Interviewer: Which surface of the target does the binder cover?

Designer: A largely hydrophobic patch where a helix meets several strands, bordered by polar loops and the N-terminus. The target sequence comes from a Listeria macrolide transport system ATP-binding/permease protein, and the binder is a helical miniprotein of 77 residues. Every structure and outcome here is a prediction, and none is a measurement.

Interviewer: The target sequence is: MKITKNGIYIIVGANGAGKTTLAKRILQANKNICCMMKQDDNQILEHEPVLTNITMNEISDERVINFLKEKQLDYLLTKKSKFLSGGEKRLINLLRVVLSNQEVLILDEPSNDLDIDVFDKAKEIIYQVAKNKIVLLITHDDRFTKFDKKLEITKNKIYDTTENNL

The starting binder, our first template, is: PNPEKMKPEDREVYELNQEFLEDPKEFVKSITEEEYKAIMRAGVRAFARYIDEWFLPVNLALQKEFDKELERRRAAQ

Folding the sequences together gives this model.
């Protein structure tokens, strides 16, 4: 089976419309290929190195270090995990998910409360990994302008709203 | 789903899903873990491209059957 285009599928809808329910359905049906970044997840192990918080001892240290150098984010490795800013913690959680071995990523509001420089890095990372992974992006952030389809959920029904953002 | 309106690559995963549904146990015995993951990934993509929820229950069923097959393969080692 040929993988020629992966991409970004944006999921929008009002609070309570079923976005989290849909995300959980997708994750449950695809556990062996899917990884999720939750909106309310605060999974920084404060007593572990930043590198460990990204690798979770499941992927190689060298792969993470090389990726961070490429993105000019390797300065994060010199920090103590407990002193990371809120935006840096969000970025660490994003990195854990996107650098996993999983090929389908569910990102639940990954840009909430990020300042502009952290946001720009997160966006660059998301666009890069979407070249080789399927990214399901739950967000109302209009700054994500590069995507393959936009799906609106209303009362647990899904509609194509891609044209509304062109 | 309407396979005539699908791109050829998505039509292929639909046809594989139909083959699975005809004989789930035989289908999962015939594929590698890499093929299983590729089929699952293509199902998620088809769900998103066509907004067709049919692909999610099929992926759930395939996952359940392949997990049983993996246990059988590990027990045979």
């Amino acid at each position: 089976m040929k993988i020629t285009k992966n991409g970004i599928y944006i999921i929008v809808g009002a609070n309570g419309a079923g976005k989290t329910t849909l995300a959980k359905r997708i994750l449950q049906a695809n556990k062996n290929i899917c990884c999720m970044m939750k909106q309310d997840d605060n999974q920084i192990l404060e007593h572990e190195p930043v590198l460990t918080n990204i690798t979770m001892n499941e992927i190689s240290d060298e792969r993470v270090i090389n990726f961070l150098k490429e993105k000019q984010l390797d300065y994060l490795l010199t920090k103590k995990s407990k002193f990371l800013s809120g935006g840096e913690k969000r970025l660490i959680n994003l990195l854990r998910v996107v650098l996993s071995n999983q090929e389908v990523l569910i990102l639940d509001e990954p840009s909430n409360d990020l300042d502009i420089d952290v946001f720009d890095k997160a966006k660059e990372i998301i666009y890069q990994v979407a070249k080789n992974k399927i990214v399901l992006l739950i967000t109302h952030d209009d700054r994500f302008t590069k995507f393959d389809k936009k799906l609106e959920i209303t009362k647990n029904k899904i509609y194509d709203t891609t044209e509304n953002n062109l | 789903p309407n396979p005539e309106k699908m791109k050829p690559e998505d039509r292929e995963v639909y046809e594989l899903n139909q083959e699975f549904l005809e004989d789930p146990k035989e289908f999962v015995k015939s594929i590698t873990e890499e093929e299983y993951k590729a089929i699952m990934r293509a199902g998620v993509r088809a769900f998103a491209r066509y907004i067709d929820e049919w692909f999610l229950p099929v992926n759930l069923a395939l996952q359940k059957e392949f997990d049983k097959e993996l246990e059988r393969r590990r027990a045979a080692q």

Does the variant with proline in place of the binder's Arg41 bind more tightly?

Designer: Arg41, in helix 3, forms a salt bridge with target Glu103 and rests against target Ile134. Predicted binding is far weaker, and the variant has no reliable placement. Proline removes the charge and probably disrupts the helix too.

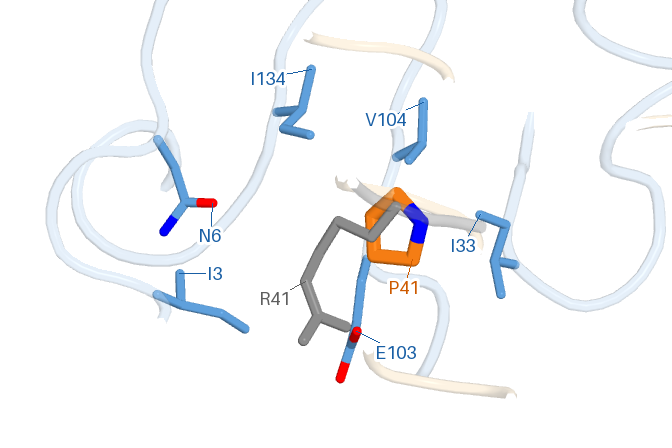
Proline (orange) in place of Arg41 (gray), overlaid on the template's pose, with target residues including Glu103 and Ile134 in blue. Here and below, any dashes link polar atoms that lie close in one sampled model; the description keeps to bonds found in a majority of the models.

Interviewer: Is valine in place of Ala42 a favourable mutation?

Designer: Ala42, also in helix 3, has no steady contact with the target. The prediction is strongly unfavourable, with no convincing docked arrangement. A branched side chain may be too bulky here, though the contacts don't establish that.

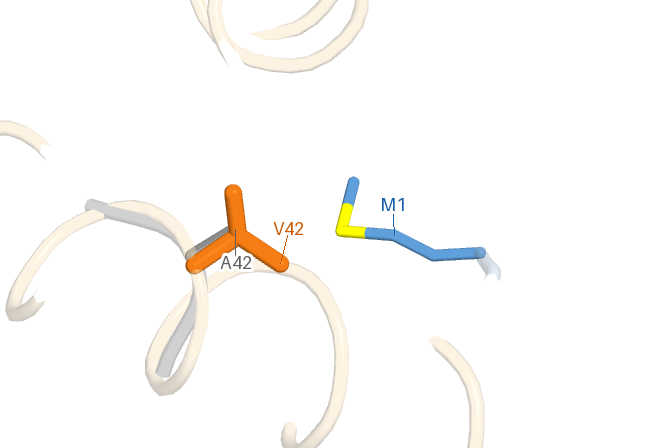
Valine in place of Ala42, overlaid on the template's pose, with target Met1.

Interviewer: Does phenylalanine in place of Leu60, with alanine in place of Asp67, compromise binding?

Designer: Both sit in helix 4, where Leu60 touches target Ala29 and Asp67 hydrogen-bonds to target Asn32. Predicted binding roughly matches the template, which stays. The ring reaches target Gln28 as well as Ala29, while alanine loses the hydrogen bond. The effects could cancel, or both be small.

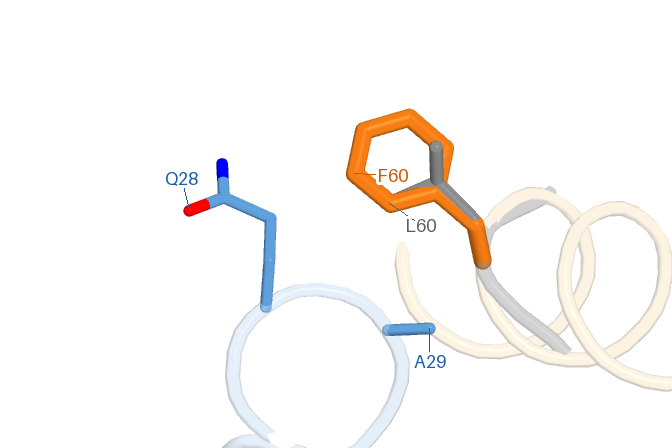
Phenylalanine in place of Leu60, with target Gln28 and Ala29.

Interviewer: Rate lysine in place of Glu22 together with glycine in place of Ala42: helps, hurts or neutral?

Designer: Neither Glu22, in helix 1, nor Ala42 consistently touches the target. The pair helps in the prediction, and this variant becomes the template. Lys22 makes no steady contact, and Gly42 just grazes target Ile3. Glycine may leave room for the target's N-terminus, which would fit the valine result, but neither mutation can be credited alone.

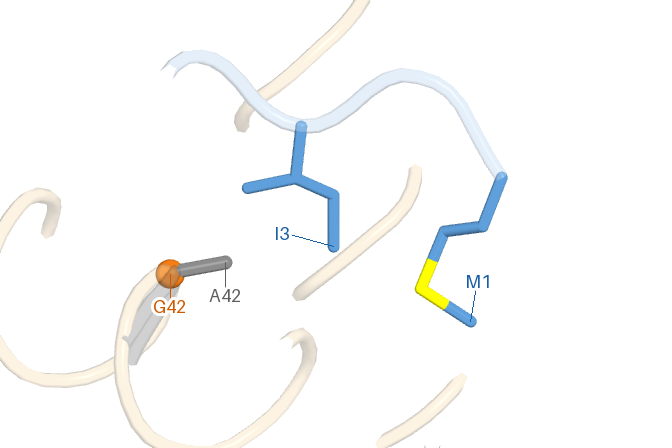
Glycine in place of Ala42, with target Met1 and Ile3.

Interviewer: I need a binder at least as good as this template. Does serine in place of Glu12 clear that bar?

Designer: Glu12, in helix 1, only brushes target Met1, yet the variant is predicted to fall far short. Serine makes no lasting contact and the binder shifts, taking Leu16 and Ile39 off target Met1, and Phe47 off target Leu22. Glu12 may help position the binder indirectly.

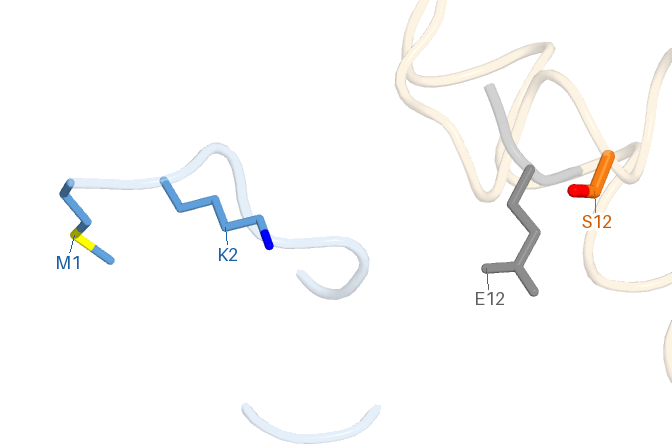
Serine in place of Glu12, with target Met1 and Lys2.

Interviewer: Does asparagine in place of Asp67 tighten binding?

Designer: Asp67 hydrogen-bonds to target Asn32. With the mutation, computed binding is much weaker. Asparagine keeps that bond, while binder Ile51 loses touch with target Lys149. The earlier variant containing Ala67 loses that contact and the charge without a penalty, so the contacts don't explain this result.

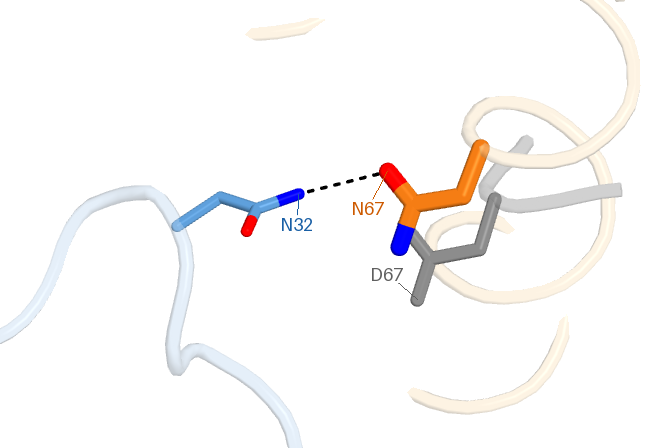
Asparagine in place of Asp67, with target Asn32.

Interviewer: Could you say whether histidine in place of Val44, plus methionine in place of Ala48, is favourable?

Designer: In helix 3, Val44 lies against target Asn30 and Val104, and Ala48 against target Tyr9. The pair is predicted to be highly unfavourable. The binder docks differently, with both new residues against target Arg96 and His44 also against target Met56. The original site probably lacks room for one or both larger side chains.

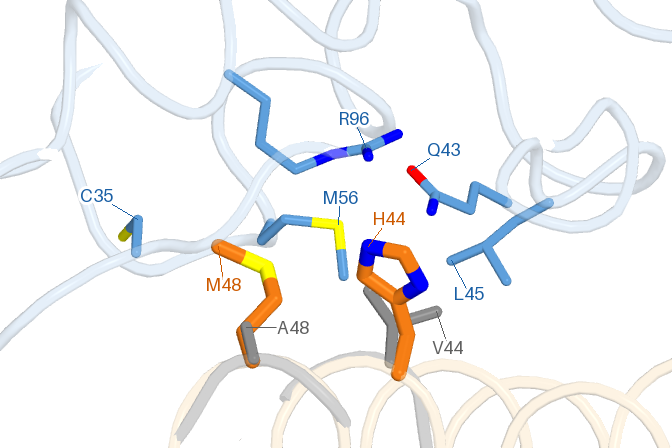
Histidine in place of Val44 and methionine in place of Ala48, with the template overlaid on the new pose near target Met56 and Arg96.

Interviewer: Does phenylalanine in place of Arg45 compromise binding?

Designer: Arg45, in helix 3, hydrogen-bonds to the backbone and side chain of target Thr4. Yes, modelled binding suffers badly. The ring leans on target Tyr9, and the binder's Arg49 and Ile51 lose their contacts with target Lys149. Ring packing apparently cannot replace arginine's hydrogen bonds.

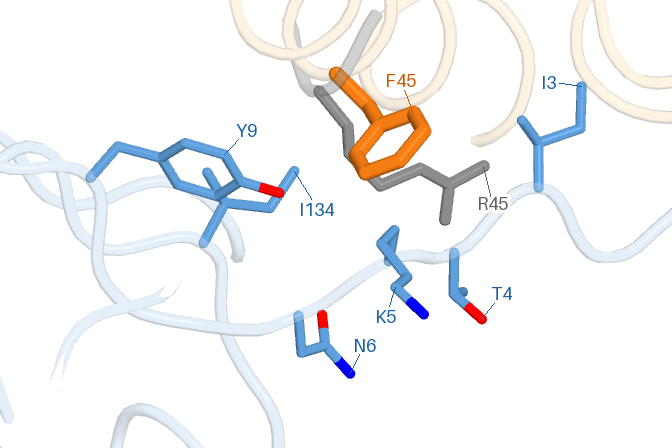
Phenylalanine in place of Arg45, with target residues including Thr4 and Tyr9.

Interviewer: How do you rate aspartate in place of Arg41?

Designer: In this template, Arg41 pairs with target Glu103 and touches target Ile134 and the like-charged Lys5. The mutation hurts greatly in the prediction, leaving no dependable pose. Aspartate likely lacks the reach to pack here and may repel target Glu103.

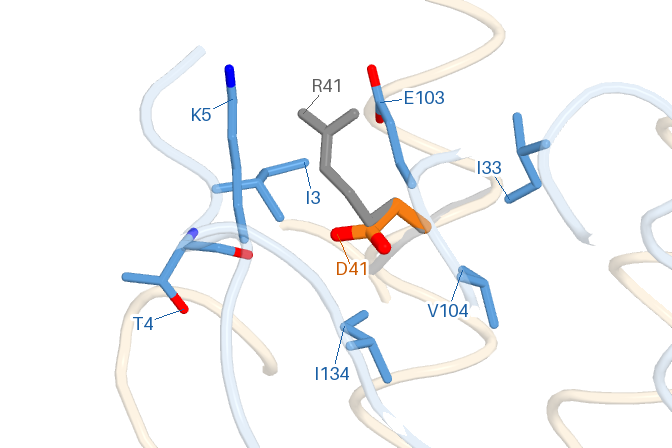
Aspartate in place of Arg41, overlaid on the template's pose, with target Lys5, Glu103 and Ile134.

Interviewer: Is the variant with proline in place of Glu53 at least as good as the template?

Designer: Glu53, in helix 4, makes a salt bridge to target Arg25 and touches target Ile158. No, the prediction falls well short. Proline holds neither contact, and the binder slips, loosening its hold on target Met1 and Asn30. Both the lost charge pair and the constrained backbone could contribute.

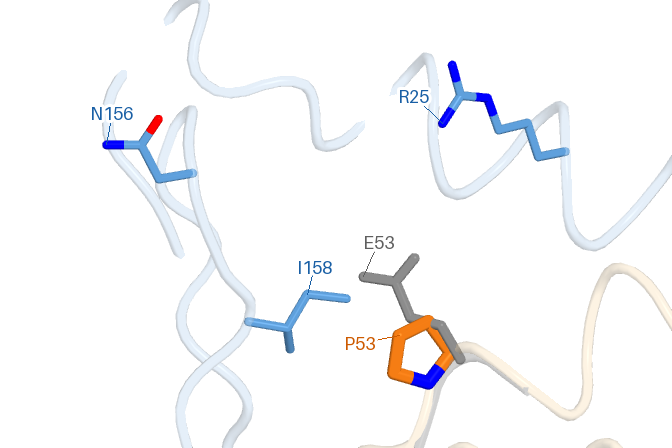
Proline in place of Glu53, with target Arg25, Asn156 and Ile158.

Interviewer: Is binding tighter with lysine in place of Tyr36 and glutamine in place of Arg41?

Designer: Tyr36, in helix 3, hydrogen-bonds to target Asn32, and Arg41 bridges to target Glu103. Binding is expected to be far weaker, and no clear pose emerges. Changing two polar anchors is a plausible cause, though this variant cannot separate them.

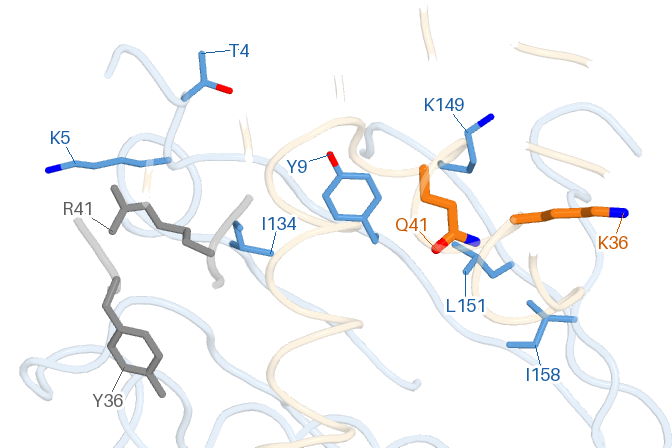
Lysine in place of Tyr36 and glutamine in place of Arg41, overlaid on the template's pose, with target residues including Lys5, Tyr9 and Ile134.

Interviewer: Is glycine in place of Ile51 favourable?

Designer: Ile51, in the loop between helices 3 and 4, contacts the target's Lys149, Leu151, Ile158, Tyr159 and Asp160. The mutation is predicted to be strongly favourable, and this variant becomes the template. Glycine only skims target Leu151 and Ile158, and binder Arg49 loses its backbone hydrogen bond to target Lys149. However, binder Glu9 now touches target Ile3 and hydrogen-bonds to target Thr4. A less bulky, more flexible loop may let the helices settle better.

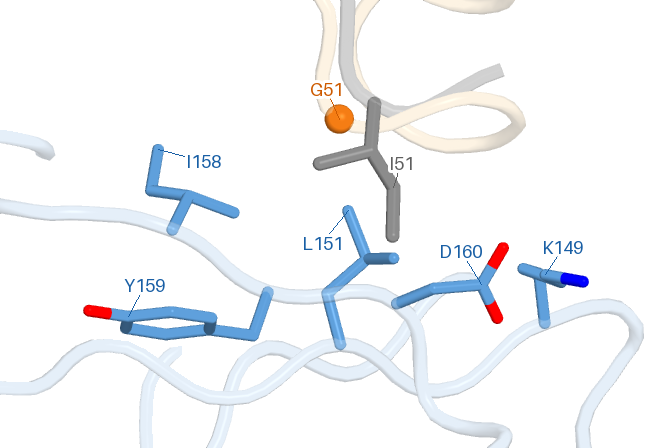
Glycine in place of Ile51, with target residues including Lys149, Leu151 and Ile158.

Interviewer: Does alanine in place of Gly51, with lysine in place of Glu53, compromise binding?

Designer: Gly51 lightly touches target Leu151 and Ile158, while Glu53 pairs with target Arg25. Yes, predicted binding is severely compromised. The binder sits differently, with Ala51 on target Cys35 and Lys53 on target Met37, near the target's positive Lys38. Repulsion from target Arg25 may disfavour the original pose, and losing glycine could also matter.

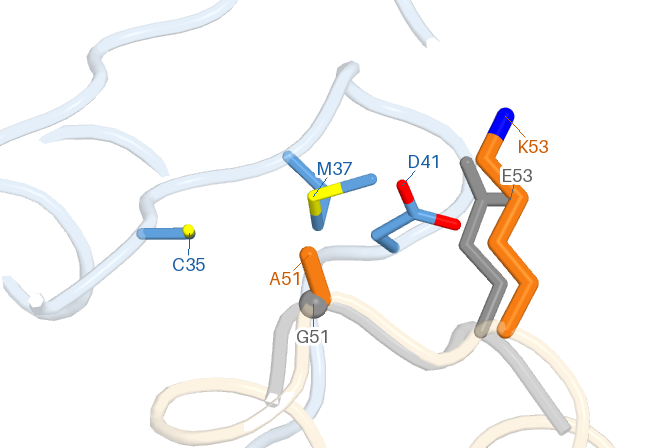
Alanine in place of Gly51 and lysine in place of Glu53, with the template overlaid on the new pose near target Cys35, Met37 and Asp41.

Interviewer: Rate glutamine in place of Arg41 on its own.

Designer: Arg41 now hydrogen-bonds to the backbone of target Ile3, alongside its earlier contacts. The mutation hurts computed binding sharply, and the binder's placement becomes uncertain. A neutral amide seems a poor substitute for arginine's length and charge, even with Tyr36 intact.

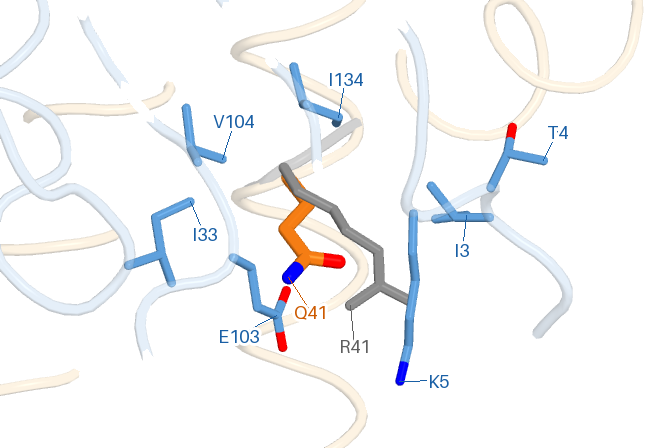
Glutamine in place of Arg41, overlaid on the template's pose, with target Ile3, Glu103 and Ile134.

Interviewer: Does valine in place of Lys37, with leucine in place of Arg41, meet the template's standard?

Designer: Lys37, in helix 3, rests on target Ile33, and Arg41 engages the target's Ile3, Lys5, Glu103 and Ile134. No, it is predicted to fall short. Both new residues touch target Ile33, and Leu41 meets target Glu103 without a salt bridge. Binder Glu9 loses contacts with target Ile3 and Thr4. Hydrophobic packing may partly compensate for arginine, though valine's share is unknown.

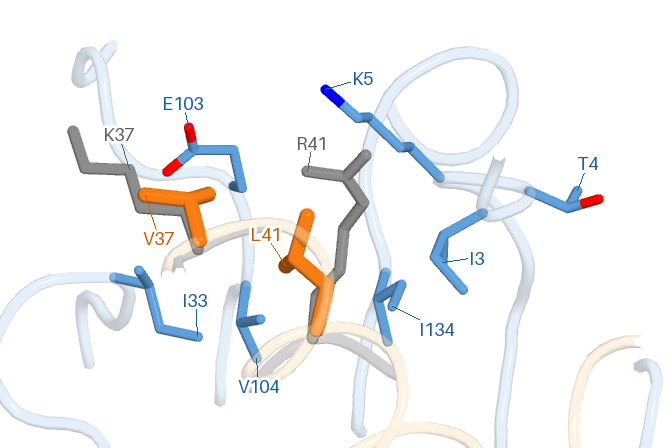
Valine in place of Lys37 and leucine in place of Arg41, with target residues including Ile33 and Glu103.

Interviewer: Which design is best overall?

Designer: The one with lysine in place of Glu22 and glycine in place of both Ala42 and Ile51. It has a confidently modelled interface and is predicted to bind far better than the start.

Its sequence is: PNPEKMKPEDREVYELNQEFLKDPKEFVKSITEEEYKAIMRGGVRAFARYGDEWFLPVNLALQKEFDKELERRRAAQ

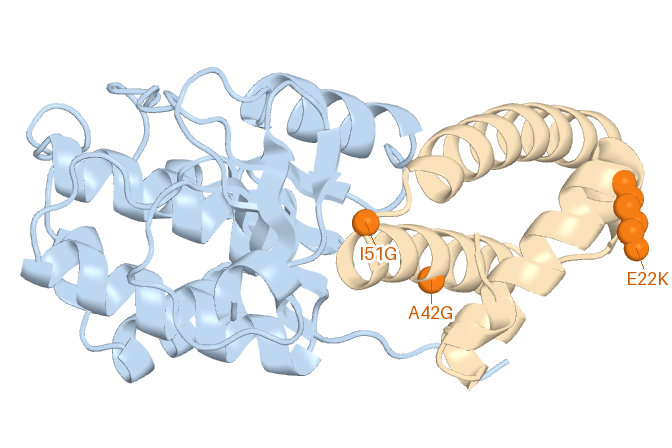
The final complex, with the target pale blue, the binder pale orange, and the mutated positions Lys22, Gly42 and Gly51 as orange spheres.

Interviewer: What does this target want from a binder?

Designer: The predictions favour polar anchors around a snug centre: Arg41 for target Glu103, Arg45 for target Thr4, and Glu53 for target Arg25. Between them sit the compact Val44 and Ala48. Binder Phe47, never varied, covers the target's Ile11, Leu22, Ile26 and Ile158. Glycine is favoured at loop position 51 and, together with Lys22, at 42, while helix 1 holds the target's N-terminal stretch.

They argue against replacing the anchors, putting proline in the interface helices, and adding bulk at 42 or at 44 and 48 together. They also favour keeping Glu12 and avoiding asparagine at 67, neither of which is obvious from direct contacts.